User: What surface of the target, a Tlde1 domain-containing protein from Pseudomonadota, does this 73-residue minibinder cover?
Target: MTWTYSQSTGELSENGRLVGKGYSGTQGGRNNPAMQSVPNIGPIPQGTYTIGAPHDTTTHGPYVMRLTPIPGSVTFGRNGFLIHGDNRRHDASQGCIIMGPQIRQKIWASGDHRLQVTK
Starting binder: SEEEEEFDEQAIEEAIEQAEREIRQNPGSYYYDWDMAYLIEQLRRARRAGDRRRTRLYYRMLRRMLRDGAWPQ

Here is the predicted structure of the unmutated complex.
Amino acid sequence: MTWTYSQSTGELSENGRLVGKGYSGTQGGRNNPAMQSVPNIGPIPQGTYTIGAPHDTTTHGPYVMRLTPIPGSVTFGRNGFLIHGDNRRHDASQGCIIMGPQIRQKIWASGDHRLQVTK
Amino acid sequence: SEEEEEFDEQAIEEAIEQAEREIRQNPGSYYYDWDMAYLIEQLRRARRAGDRRRTRLYYRMLRRMLRDGAWPQ
Repeated sequence: MTWTYSQSTGELSENGRLVGKGYSGTQGGRNNPAMQSVPNIGPIPQGTYTIGAPHDTTTHGPYVMRLTPIPGSVTFGRNGFLIHGDNRRHDASQGCIIMGPQIRQKIWASGDHRLQVTK
Repeated sequence: SEEEEEFDEQAIEEAIEQAEREIRQNPGSYYYDWDMAYLIEQLRRARRAGDRRRTRLYYRMLRRMLRDGAWPQ
């Protein structure tokens, strides 16, 4: 089973079935594949990531999962990607994937810890 | 250094009540419907379990949400 996140739509799918919607990136980079190389503005770069176990943080809230690019990935020098929750202003991302907590729990409970980020 | 060595049960209850009021006033929001509501449930679960470390962590998170309305950048 494979999770897929679309940069342009923010849609998250499990084996091609739409599960939920979030966002990645800020300002003109939010959900903009053309800006994926722009640090702190563009969405999470296209590629394959391993999804890490959830943990609670004071900086990004509860149930945060690290996204680690697989070896050989091109991330344009960007790093520190997470899946975490939103904020009141709906501008919680500088490149992390923002997704609701029920969806974050579903991802981890699925046992499939691989994420494809596509255009 | 932290000035509060033990958590204050009344302060926790007041924070939960404030958060629940904000949720009722802001229906349909990912922030209020999902993340704030989720955090309240985790805080309640930690309290019932006697888990002081998680209780303190979730209380601090809830206070931050109520104060700032956002995770810091």

Advisor: It covers the target's loops around Asp56–Tyr63 and Gly85–Asp91, and the helix beginning at Pro101, mainly using its own second and third helices and its tail. All structures and binding effects here are computed, not measured.

User: What does D35K+M61I do?

Advisor: Predicted affinity falls, and no reliable pose emerges. In the starting binder, Asp35 of helix 2 forms a salt bridge with target Arg104, while Met61 of helix 3 lies against target Gly61 and Pro62. Lysine may repel Arg104, though the substitutions are not separated.

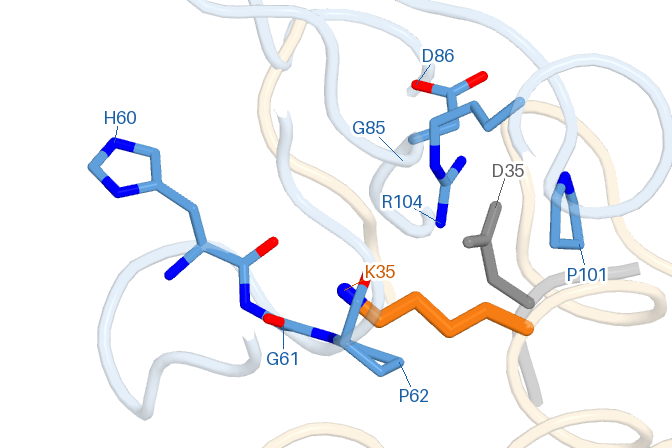
D35K overlaid on the earlier pose near target Asp86 and Arg104, with the old side chain gray, the new one orange and target residues blue. Here and below, any dashes link polar atoms that lie close in one sampled model; the text counts only contacts that most of the models share.

User: And Y31D+G69E?

Advisor: Predicted affinity holds steady. Binder position 31 trades packing on target Asn87 and Arg88 for Gly100. The tail's Glu69 only grazes target Arg89, losing glycine's backbone hydrogen bond to Arg88. Gains and losses may cancel, and the starting design stays.

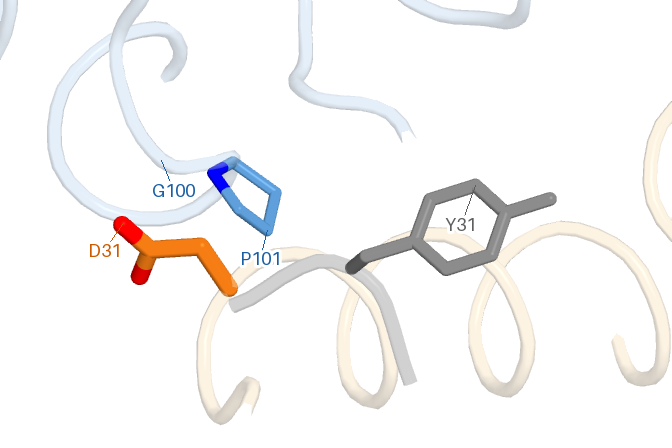
Y31D near target Gly100 and Pro101, with the old binder overlaid on the new pose.

User: What about Y30N+D35R+L66F?

Advisor: This variant is predicted to be harmful, and its pose is uncertain. Binder Tyr30 originally hydrogen-bonds to the target's Lys21 backbone, and Leu66 brushes Arg88. A positive charge again replaces binder Asp35 opposite target Arg104, a plausible but unisolated cause.

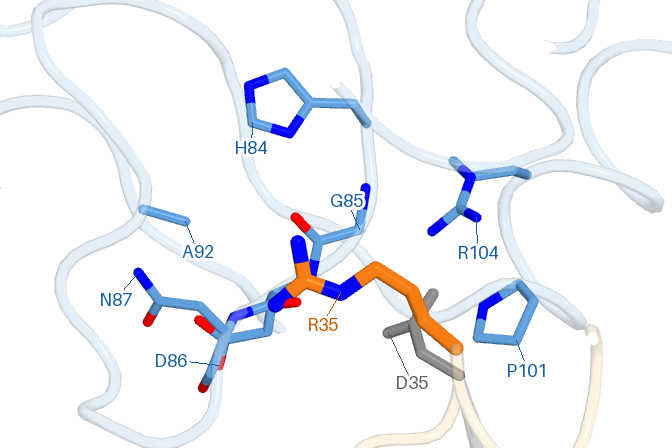
D35R overlaid on the earlier pose near target Asp86, Pro101 and Arg104.

User: A70L alone?

Advisor: It is predicted to be harmless, with no gain, and is not kept. Leucine barely reaches target Asn87, where alanine packed, and binder Trp71 and Gln73 lose hydrogen bonds to the target backbone.

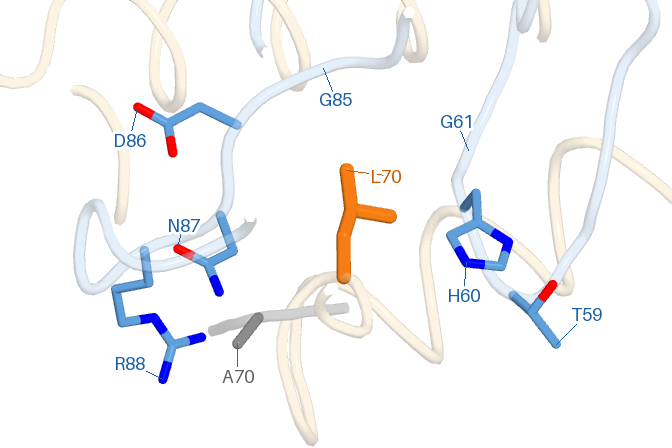
A70L near target Asn87 and Arg88.

User: And R47V+A70L?

Advisor: Predicted affinity rises, making this the best design so far. Binder Leu70 now rests on target Asn87 and Arg89, while binder Tyr31 moves to target Lys21 and Gly100. Since A70L alone is neutral, R47V appears to matter, but position 47 in helix 2 has no steady target contact to explain why.

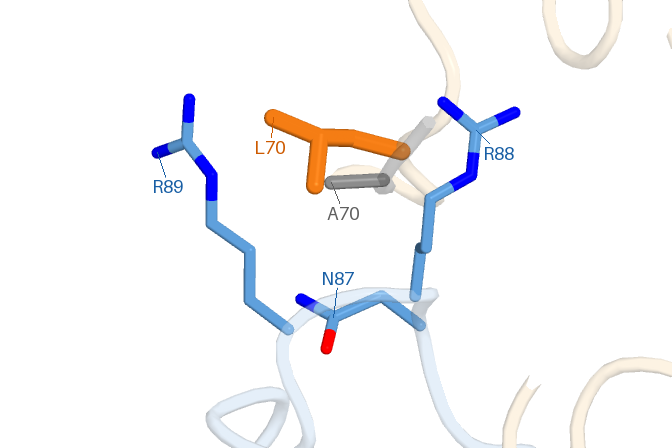
A70L beside target Asn87, Arg88 and Arg89.

User: What does W34Q do on top of that?

Advisor: Predicted affinity rises sharply, and the substitution is carried forward. Both side chains pack on target Pro101, and some contacts elsewhere disappear, so the contacts do not explain the gain. Perhaps smaller, polar glutamine suits this spot better than a bulky indole.

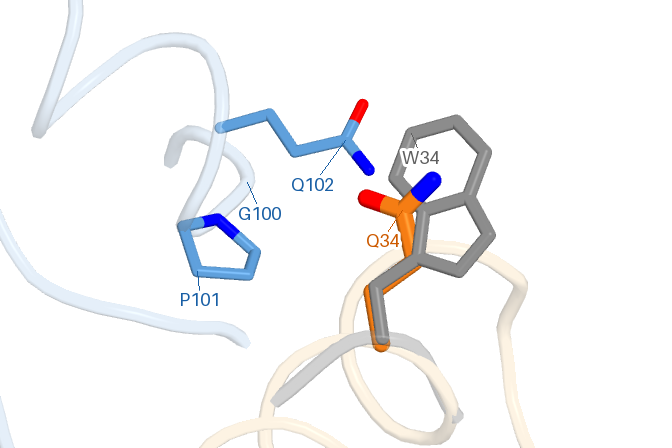
W34Q beside target Gly100, Pro101 and Gln102.

User: How does L57F fare?

Advisor: It is predicted to be harmful. In helix 3, leucine only skims the target, whereas phenylalanine packs on its Asp56, Thr57 and Thr58. Binder Met61 loses target Asp56 and Thr57, suggesting that the ring displaces a useful neighbor.

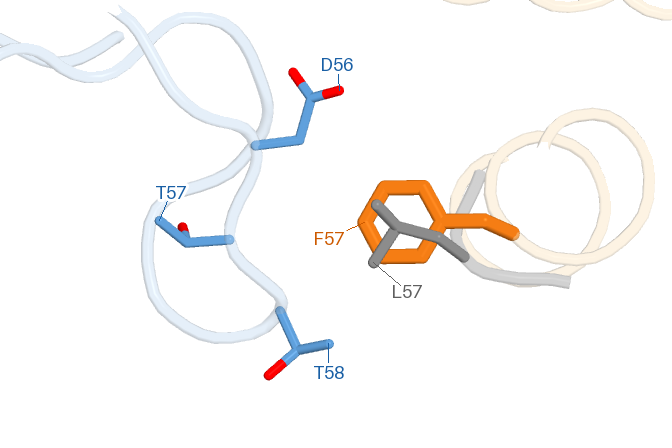
L57F beside target Asp56, Thr57 and Thr58.

User: What about Y30K+M61I+W71I?

Advisor: The combination is predicted to be helpful and becomes the best design so far. Binder Ile61 packs on target Thr57, Thr58 and Gly61, giving up methionine's contacts with Asp56 and Pro62. Binder Ile71 keeps the backbone pairing with target Thr59 and adds a hydrogen bond to His60. Position 30 has no steady contact before or after. Compact branched side chains may suit this loop, but the credit is shared.

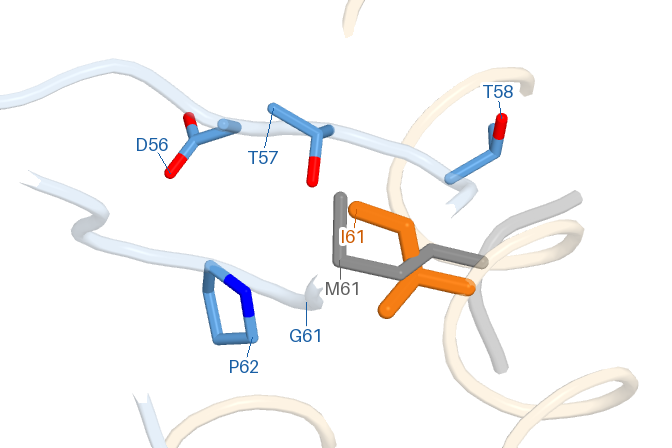
M61I near target Thr57, Thr58 and Gly61.

User: And N26G+P27E, in the loop before helix 2?

Advisor: Predicted affinity rises, and both are kept. Binder position 26 loses its backbone hydrogen bond to target Arg88, which position 27 still only grazes. However, binder Leu66 gains a backbone bond to that arginine, and Leu70 reaches target Gly61. A more flexible loop may let the binder settle differently.

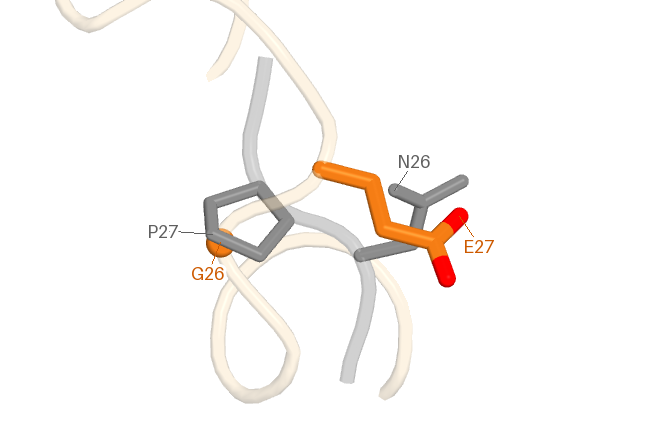
N26G+P27E with the old binder overlaid on the new pose, and no target residue near enough to draw.

User: What happens with I61Y+L70D+P72L?

Advisor: Predicted affinity falls. Binder Tyr61 shifts from target Asp56 and Thr57 toward His60 and Pro62. Asp70 trades packing on target His60 and Gly61 for a salt bridge with Arg89, and Leu72 loses proline's close fit on target Ala92 and Gln94. The new charge pair seemingly cannot offset the lost packing.

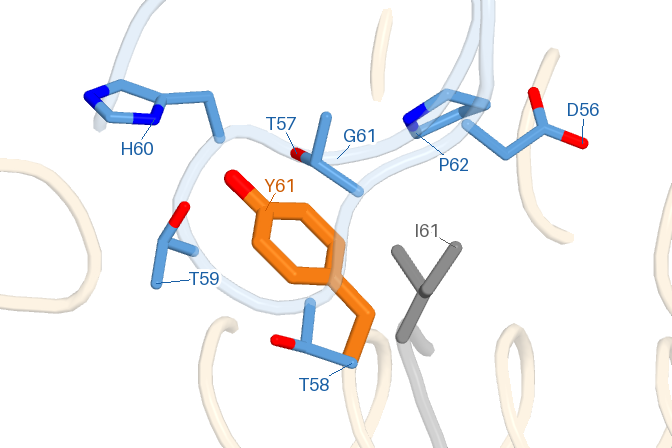
I61Y along the target loop from Asp56 to Pro62.

User: G28A+L57F+M65K?

Advisor: A large drop in affinity is predicted. Binder Ala28 packs on target Arg88, and Phe57 again presses on the Asp56 loop. In helix 3, Lys65 swaps methionine's backbone bond to target Arg88 for a hydrogen bond to the Asp86 backbone. Binder Tyr38 loses target Pro101 and Gln105, which may outweigh the additions.

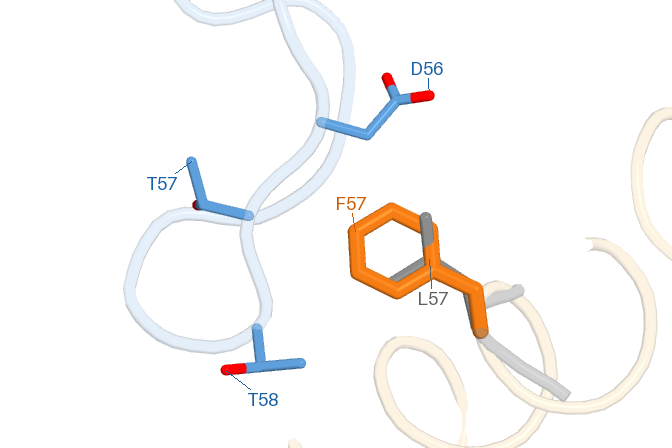
L57F near target Asp56, Thr57 and Thr58.

User: How about Y32R+Y38T+P72Y?

Advisor: It is predicted to be very harmful, leaving no dependable pose. Binder Tyr32 normally covers target Asp86 to Arg88, Tyr38 spans Pro62, Tyr63, Pro101 and Gln105, and Pro72 sits on Ala92 and Gln94. Losing the aromatic rings could strip much of the packing, though no single substitution can be blamed.

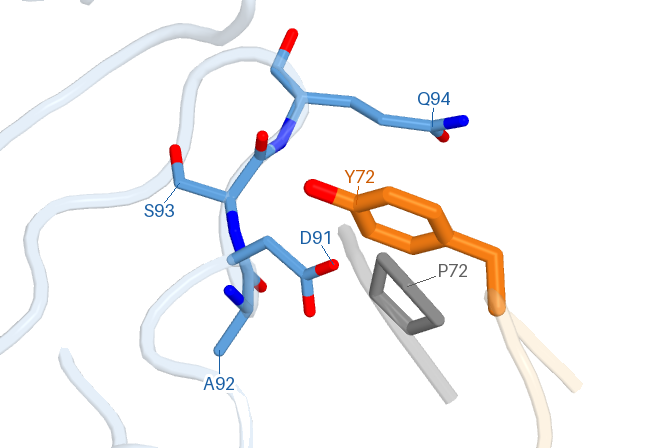
P72Y overlaid on the earlier pose near target Ala92 and Gln94.

User: And Y31D+L57F?

Advisor: Predicted affinity falls. In the best design so far, binder Tyr31 hydrogen-bonds to the target's Lys21 backbone and packs on Lys21, Met99, Gly100 and Ile103. Aspartate reaches just Gly100 and Pro101. It may have been tolerated earlier because tyrosine did not yet occupy this patch. Phe57, again against target Asp56, could also account for the loss.

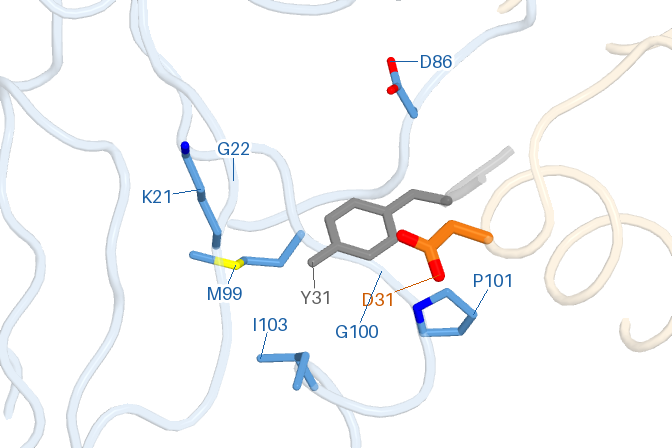
Y31D near target Lys21, Met99, Gly100 and Ile103.

User: What about L57F+M65K?

Advisor: Predicted affinity falls steeply. Binder Phe57 packs on target Asp56, which Ile61 loses. Lys65 keeps the backbone bond to target Arg88 and adds one to Asp86, while binder Tyr38 again leaves target Pro101 and Gln105. The drop exceeds that for L57F alone on an earlier design, casting suspicion on lysine.

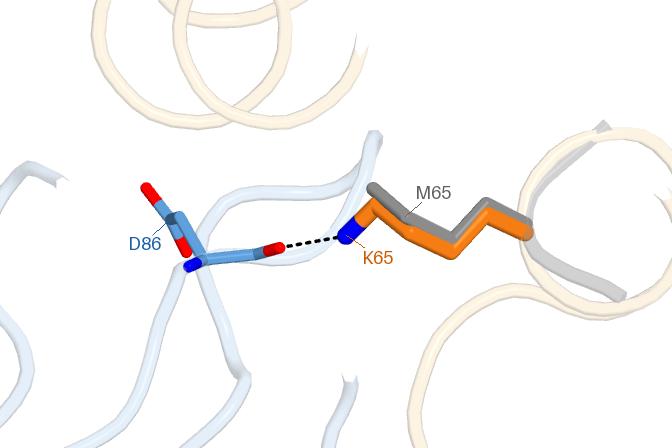
M65K beside target Asp86.

User: And I16L+M65K?

Advisor: This too is predicted to be strongly harmful. Position 16, in helix 1, has no steady target contact either way. Lys65 again bonds to the target's Asp86 backbone, while binder Tyr31 loses target Ile103 and Leu70 loses Gly61. Lysine is common to these steep falls, perhaps because its charge is costly to bury, though it never appears alone.

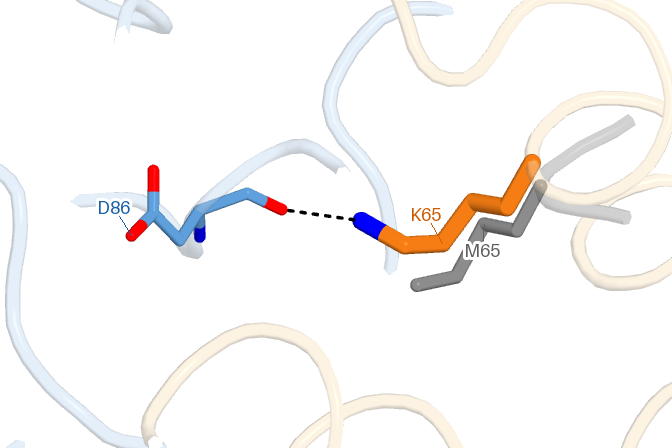
M65K next to target Asp86.

User: What does Y31D+D68G do?

Advisor: Predicted affinity declines. Binder Asp31 retains only target Gly100 from tyrosine's patch. Gly68, replacing a residue with no steady contact, grazes target Arg89, and binder Leu66 loses its bond to Arg88. Lost aromatic packing or a looser end to helix 3 could be responsible.

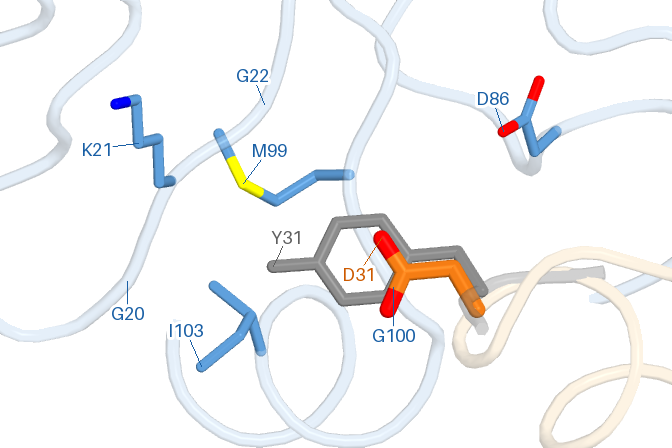
Y31D near target Lys21, Met99 and Gly100.

User: And A11S+I16L+Y31P?

Advisor: The variant is predicted to be harmful. Binder positions 11 and 16 have no steady target contact before or after. Pro31 touches target Asp86 but gives up tyrosine's packing and its hydrogen bond to Lys21, the likeliest cost.

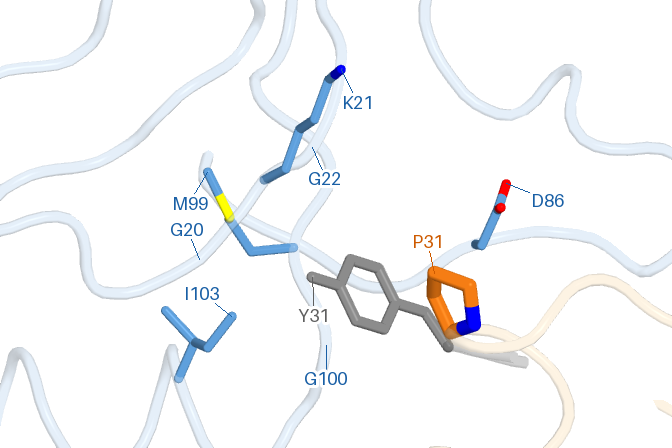
Y31P near target Lys21, Asp86 and Met99.

User: Which design is best overall, and what does this target want?

Advisor: The best carries N26G+P27E+Y30K+W34Q+R47V+M61I+A70L+W71I, with a confidently modelled interface and far higher predicted affinity than the start.
Final binder: SEEEEEFDEQAIEEAIEQAEREIRQGEGSKYYDQDMAYLIEQLRRAVRAGDRRRTRLYYRILRRMLRDGLIPQ

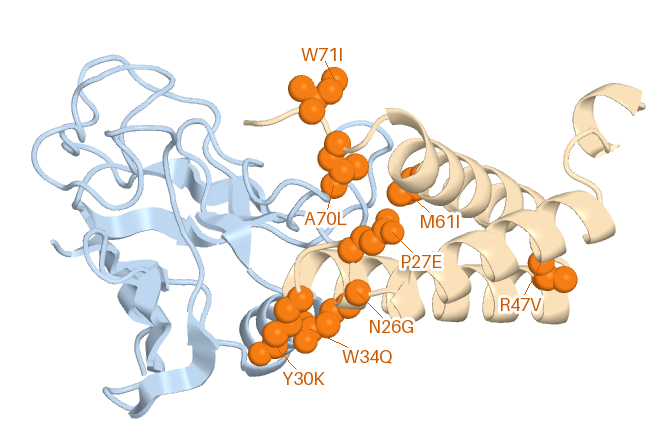
The final complex, with the target pale blue, the binder pale orange and side chains that differ from the start as orange spheres.

The predictions favor aromatic rings on helix 2: binder Tyr31 on target Lys21, Met99 and Ile103, Tyr32 along Asp86 to Arg88, and Tyr38 bridging Pro62 and Pro101. They favor acidic binder Asp35 opposite target Arg104 and, most clearly, glutamine over tryptophan at 34.

Along the target's Asp56–Gly61 loop, they favor aliphatic binder Ile61, Leu70 and Ile71, with Tyr58 hydrogen-bonding to target Asp56. Binder Pro72 packs on target Ala92 and Gln94, and Gln73 pairs with the backbone there.

They disfavor phenylalanine at binder position 57 and, judging only from combined substitutions, positive charge at 35 or 65 and loss of the tyrosines at 31, 32 and 38.